# Edits to a minibinder against a Chitinophaga phosphoesterase domain protein

The target was a calcineurin-like phosphoesterase domain-containing protein from Chitinophaga.

Target sequence: MKAYITDSHLGQELQTGNGISYINNPTAHTKNFKMILDDVAERGIKEIVFGGDIGSLEMNKWFFDVIAQRGFSLWMVLGNHDTFAAVSQYYPEPANYIKEDAAVRYIILDTSDNKIDVERLSWLKEMLNTDKEIVLFLHHPVLAINTPIEGLGAALKGRDELKDLLKGAPKKITIFCGHYHMIDETEEDNIYQYTTLAASYQIGKETADVEIDQSVCGYRIIDTTGGNITTEMVLLLTLP

Starting binder sequence: EIDYVIIEIDLDRDGNTIRVELRVYEGNRVLGVYRFWLRRMGDGDPDEVLELIVFYIRRFLRRALRRYRRRRGRD

This is the structural model for those sequences.
């Protein structure tokens, strides 16, 4: 059992363009993250996979300290608001790496520069060559999700090449991602993609205007026992 | 060919956590299952909390029905 938590945006103030409501309460993001960690601990889950976008640089130390202090293990994915230089001071893994258990290969793929290149695609192709079940962790969705927000320039550059590579694999690919602050579950051929709600705030899925929802935060539970990959959403209703 | 959907809501021992399970049927055959947790946090107005619970159950029911129709040829 793992907790997949993403988009905490700790200490971040968001400035809007036209049609966007601000979240200008960075203290609420810290409170939400602690509530999520409490819920994870109450369920007896000890392993966290973080999907990226920690928050402001000054909050990086707090993020890593609170996870370690509470006794969680951590696998880290970089989001488009993270920098490898800052994160590597606390988390000494490469940006792209694998973890394994007896049944599953977990692939951590970096998209923090908002694109995918030939070198990362070549590395990923080699990592897909396994008899184990495959779970892919990355910040950005690979399959387009059903929202007008897709049209606003948030999509990963090169995701069609990434999608084609994954479709070429002889095995099921299960993806956990974030970035959009939305719940989505999309599948195409051998690819099963779970886009995850944010630990901070949500973005409305139905309109092209970026509408902020602070009434809920949460995460996904991932069960990979015996190579049978399942997930359940956890919504924490955070009304003031 | 969906015949009906059963919605099962389980309250855990703390009284604050609801597990929702949506089971989609064709006759006696379970075509699909959709599961999520809702947890009440803080001391908000009970009526506002109930409205949010109903909102998310309705939203995920619609999503489960749409998703399952797309997957009905896989079983």
């Amino acid at each position: 059992m793992k907790a997949y938590i993403t988009d905490s945006h700790l200490g971040q103030e968001l400035q809007t363009g036209n049609g966007i409501s601000y979240i200008n309460n960075p203290t609420a993001h810290t409170k939400n993250f602690k509530m999520i960690l409490d819920d994870v601990a109450e369920r007896g889950i000890k392993e966290i996979v973080f999907g990226g976008d920690i928050g402001s640089l000054e909050m990086n130390k707090w993020f890593f300290d609170v996870i370690a202090q509470r006794g969680f293990s951590l696998w880290m994915v970089l989001g488009n608001h993270d920098t490898f230089a800052a994160v590597s001071q606390y988390y000494p893994e490469p940006a792209n790496y694998i973890k394994e258990d007896a049944a599953v290969r977990y692939i951590i793929l970096d998209t923090s520069d908002n694109k995918i290149d030939v070198e990362r695609l070549s590395w990923l192709k080699e990592m897909l060559n396994t008899d184990k079940e495959i779970v892919l962790f990355l910040h950005h969705p690979v399959l387009a999700i059903n929202t007008p927000i897709e049209g606003l320039g948030a999509a990963l550059k090169g995701r069609d090449e990434l999608k084609d590579l994954l479709k070429g694999a002889p095995k099921k690919i299960t993806i956990f991602c974030g970035h959009y602050h939305m719940i989505d579950e999309t599948e195409e051929d051998n690819i099963y993609q779970y886009t995850t709600l944010a630990a901070s705030y949500q973005i409305g899925k139905e309109t092209a205007d970026v509408e902020i929802d602070q009434s809920v935060c949460g995460y996904r539970i991932i069960d990979t026992t015996g190579g049978n990959i399942t997930t359940e959403m956890v919504l924490l209703l955070t009304l003031p | 060919e969906i015949d009906y959907v059963i919605i099962e809501i389980d309250l855990d021992r703390d009284g604050n956590t609801i597990r929702v399970e949506l089971r989609v049927y064709e006759g006696n055959r379970v075509l699909g299952v959709y599961r999520f947790w809702l947890r009440r946090m803080g001391d908000g107005d009970p009526d506002e909390v109930l409205e949010l619970i109903v909102f998310y159950i309705r939203r995920f029911l619609r999503r489960a029905l749409r998703r399952y129709r797309r997957r009905r040829g896989r079983d």

All structures and effects described here were computed, and none was measured in an assay.

Variant 1. The edit M to F at position 41 was expected to reduce affinity sharply. In the parent sequence, this loop methionine rested against target M35, L236 and L237, and its backbone hydrogen-bonded to L237. With phenylalanine, no reliable binding mode was predicted. A rigid ring may fit poorly where a flexible chain had adapted to three hydrophobic neighbors.

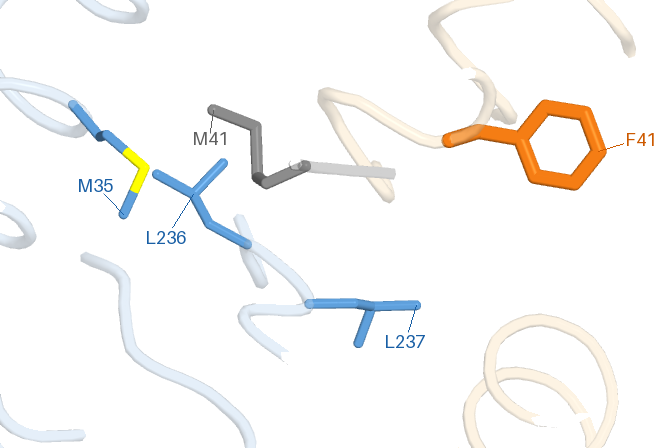
M to F at position 41, overlaid on the parent's pose near target M35, L236 and L237, with the old side chain gray, the new one orange and target residues blue. Only one of the repeated predictions is pictured each time, with dashes for its possible hydrogen bonds; the description keeps to bonds found in a majority of the models.

Variant 2. Two edits in the binder's third strand, Y to A at position 34 and W to Y at position 37, together gave a large drop in expected affinity. Y34 had lain against target E185. W37 had contacted target R43, E232 and V234 and hydrogen-bonded to E232, while its backbone paired with M233 and L235. Both edits shrank aromatic side chains, and the complex could no longer be placed with confidence. This variant alone could not apportion the loss.

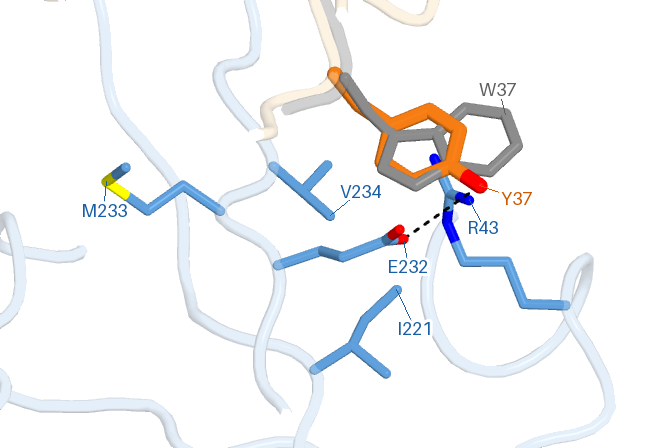
W to Y at position 37, with target R43, I221, E232, M233 and V234.

Variant 3. Combining M to R at position 41 with R to E at position 74 was expected to reduce affinity greatly. The binder's position on the target became uncertain. Loop residue R74 had made no stable target contact, whereas the edit at position 41 brought a charge to the hydrophobic patch of target M35, L236 and L237. That mismatch was a plausible cause, but neither edit was tested alone.

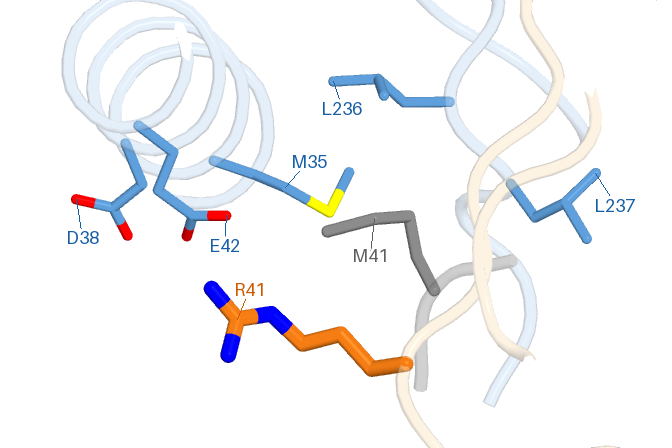
M to R at position 41, with target M35, D38, E42, L236 and L237.

Variant 4. On its own, W to Y at position 37 was expected to reduce affinity. Tyrosine kept the contacts with target R43, E232 and V234 and the backbone pairing, but lost the hydrogen bond to E232. The salt bridge from binder R19 to E232 also disappeared, suggesting that tryptophan helped organize this site. The milder loss than in variant 2 implied that the edit at position 34 had contributed there.

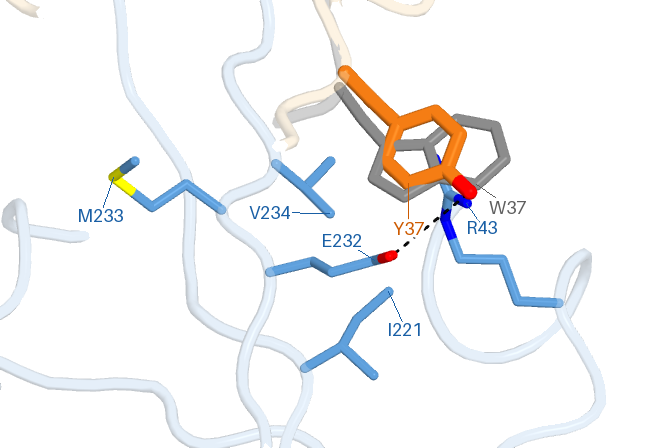
W to Y at position 37 as a single edit, with target R43, E232 and V234.

Variant 5. Expected affinity fell with Y to H at position 56, in the binder's helix. Histidine retained tyrosine's contact with target L235 and added V216. Elsewhere, binder R35 and R67 gained hydrogen bonds to the target backbone, and R66 formed a salt bridge with target E206. These gains did not explain the decline, although a smaller, more polar ring may cover a hydrophobic surface less well.

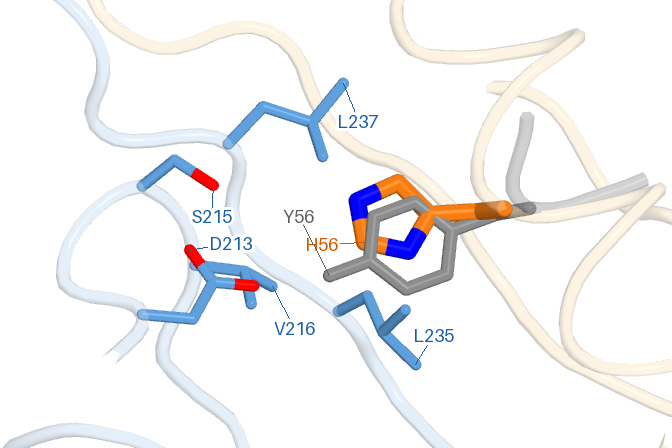
Y to H at position 56, with target D213, S215, V216, L235 and L237.

Variant 6. Changing R to N at position 19, in the second strand, was expected to reduce affinity substantially. The arginine had formed a salt bridge with target E232, and without it no dependable complex emerged. Asparagine is short and neutral, so the loss of reach and positive charge may have mattered, as may its weaker preference for strands.

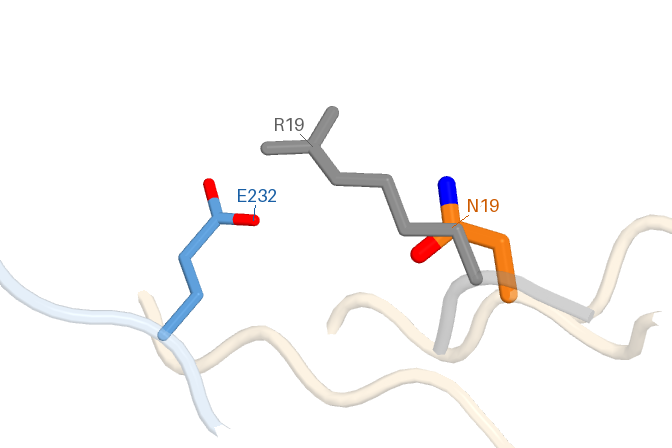
R to N at position 19, with target E232.

Variant 7. For L to H at position 38, the expectation was a steep reduction in affinity. This third-strand leucine had sat against target L235, between two binder residues that paired with the target backbone. The variant had no well-defined placement. A polar ring was probably a poor partner for leucine and may have disturbed the pairing on either side.

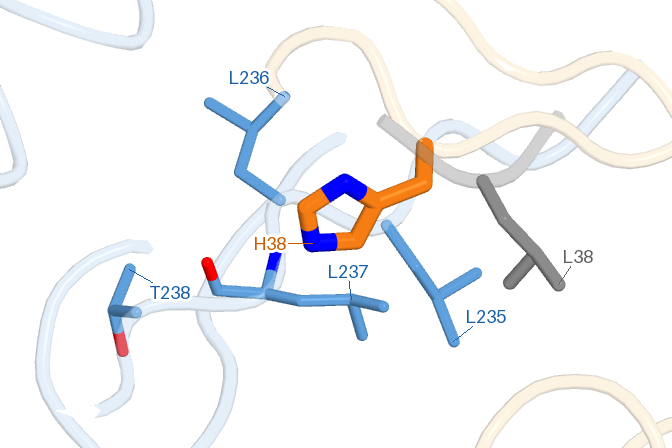
L to H at position 38, overlaid on the parent's pose near target L235 to T238.

Variant 8. The edit W to K at position 37 lowered expected affinity by a wide margin. Unlike tyrosine alone at this position, lysine left no credible docked structure. It could in principle pair with target E232, but it offered no broad face for V234 and R43, and R43 shares its charge. Tryptophan thus ranked above tyrosine and tyrosine above lysine, consistent with a need for a large aromatic ring.

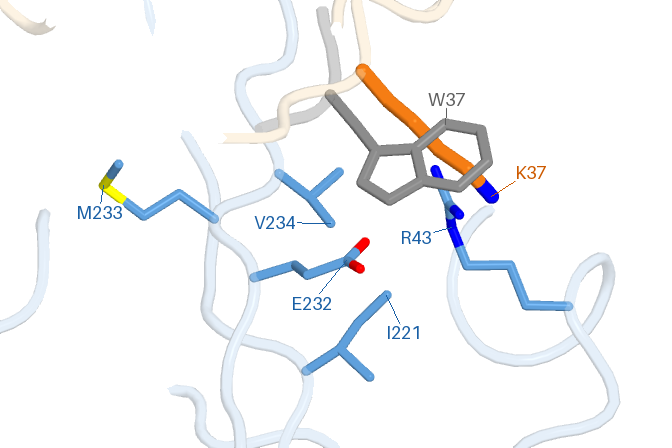
W to K at position 37, overlaid on the parent's pose near target R43, E232 and V234.

Variant 9. A severe reduction in affinity was expected from R to Y at position 35. In the parent sequence, this third-strand arginine lay against target E232 without a salt bridge. With tyrosine, the binding mode was unresolved. The single contact hardly accounted for so large an effect, though positive charge near E232 may have been useful.

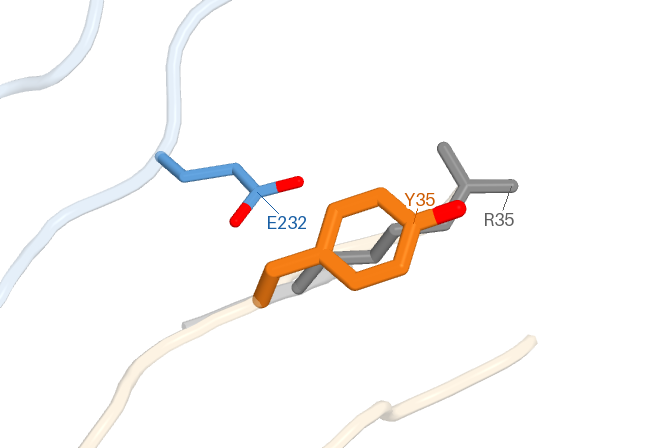
R to Y at position 35, with target E232.

Variant 10. The edit R to K at position 39 was expected to enhance affinity, and this variant became the parent sequence. Like arginine, the third-strand lysine formed salt bridges with D39 and E42 on a target helix, touched L236, and paired through its backbone with L235 and L237. Binder R35 gained a backbone hydrogen bond to target M233. The unchanged contacts at position 39 left the gain unexplained, but the slimmer cation may have let the strands align more closely.

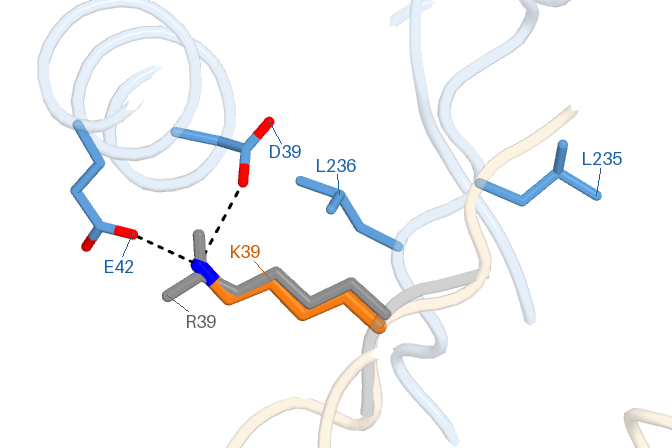
R to K at position 39, with target D39, E42, L235 and L236.

Variant 11. Two helix edits, V to Y at position 49 and F to L at position 60, were together expected to enhance affinity, and both entered the parent sequence. V49 had lacked a stable target contact, whereas tyrosine reached target L237 and L239. Leucine preserved phenylalanine's contacts with target I183 and M233. Binder L38, M41 and E48 also gained contacts with target L237, T238 and L239, respectively. Broader hydrophobic coverage was a plausible explanation, but the two edits were not separated.

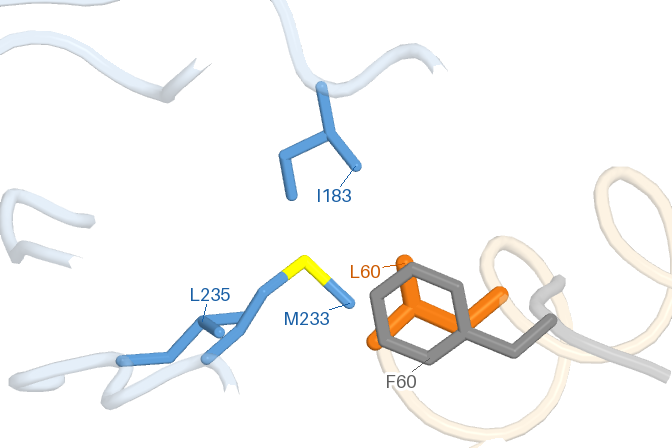
F to L at position 60, with target I183, M233 and L235.

Variant 12. With G to Q at position 44, affinity was expected to fall markedly. The loop glycine had only grazed target L239, while glutamine contacted L237 and L239 and hydrogen-bonded to their backbones. However, the binder shifted. It gained contacts with target E232 and I183, but binder Y34 lost E185 and M233, and M41 lost T238. Glycine may have allowed a loop shape or close approach that suited the wider interface.

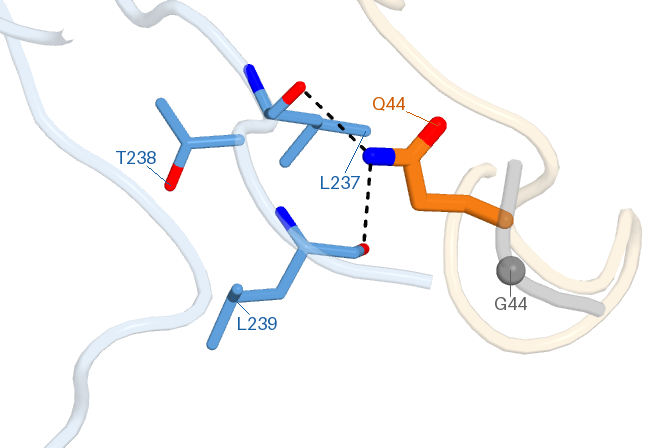
G to Q at position 44, with the parent overlaid on the new pose near target L237, T238 and L239.

Variant 13. Expected affinity was essentially unchanged by R to Y at position 40, and the parent sequence was retained. Both side chains at this third-strand position only brushed target L237. Other contacts were exchanged: binder R35 replaced R19 in the salt bridge to target E232, and R59 gained one with E206, while a few packing contacts came and went. The R19 bridge itself therefore appeared replaceable.

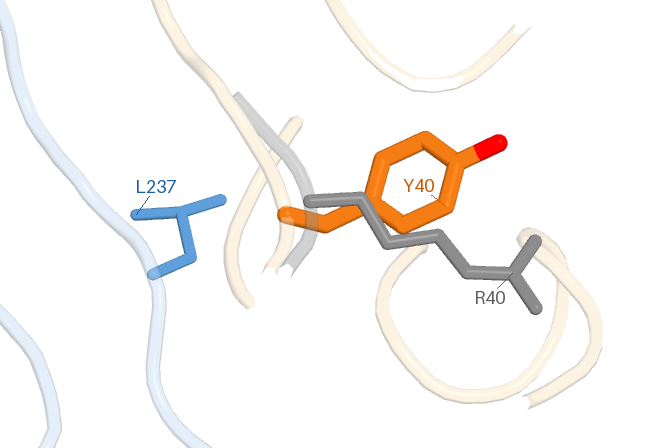
R to Y at position 40, with target L237.

Variant 14. Replacing R with I at position 63 was expected to enhance affinity, and the edit was carried into the parent sequence. This helix arginine had been close to the like-charged target K205. Isoleucine instead rested against target E185, and binder R67 gained a hydrogen bond to target Y194, although L38 lost its contact with L237. Relief of charge repulsion probably contributed.

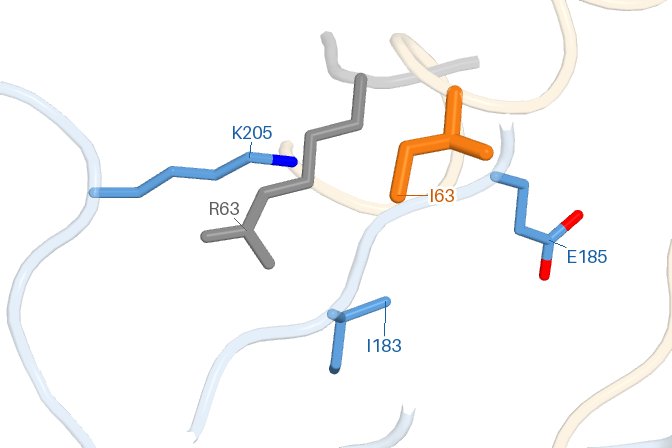
R to I at position 63, with target I183, E185 and K205.

Variant 15. The pair T to E at position 17 and G to Q at position 44 was expected to reduce affinity. T17, in the second strand, had made no lasting target contact. Glutamate formed a salt bridge with target R43 but also approached the negative D39. Q44 reached target L237, and the binder's third strand gained some contacts, but Y34 lost its hydrogen bond to E185, M41 lost T238 and Y49 lost L239. The decline echoed variant 12, though the second edit and different parent prevented firm attribution.

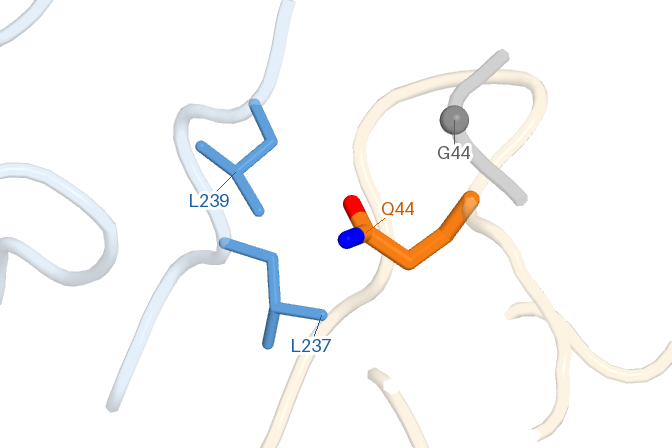
G to Q at position 44, with target L237 and L239.

The best design was variant 14, which carried K39, Y49, L60 and I63. Its interface was confidently modelled, and its expected affinity was far above that of the starting binder.

Final binder sequence: EIDYVIIEIDLDRDGNTIRVELRVYEGNRVLGVYRFWLKRMGDGDPDEYLELIVFYIRRLLRIALRRYRRRRGRD

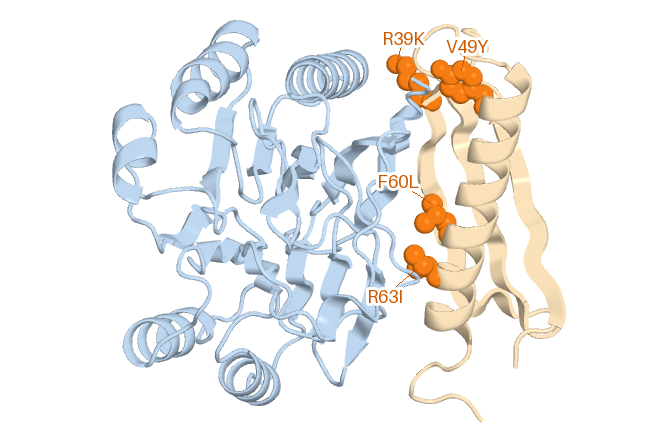
The final complex, with the target pale blue, the binder pale orange and side chains differing from the start as orange spheres.

Overall, the predictions favored a binder strand paired with the target backbone at M233, L235 and L237. Along this strand and the following loop, they favored a large aromatic at position 37 (tryptophan), an aliphatic residue at 38 (leucine), a cation at 39 facing target D39 and E42 (lysine over arginine), and a flexible hydrophobe at 41 (methionine). Binder R19 and R35 near target E232, Y34 against E185, and G44 in the loop were best retained, while position 40 tolerated tyrosine.

On the binder's helix, the predictions favored hydrophobic coverage of target I183, M233, L235, L237 and L239, supplied largely by Y49, L52, Y56 and L60, with uncharged isoleucine at position 63. They disfavored histidine against target L235, a rigid ring at position 41, smaller side chains at 37, and arginine at 63 beside target K205. Added hydrogen bonds or salt bridges did not by themselves ensure higher predicted affinity.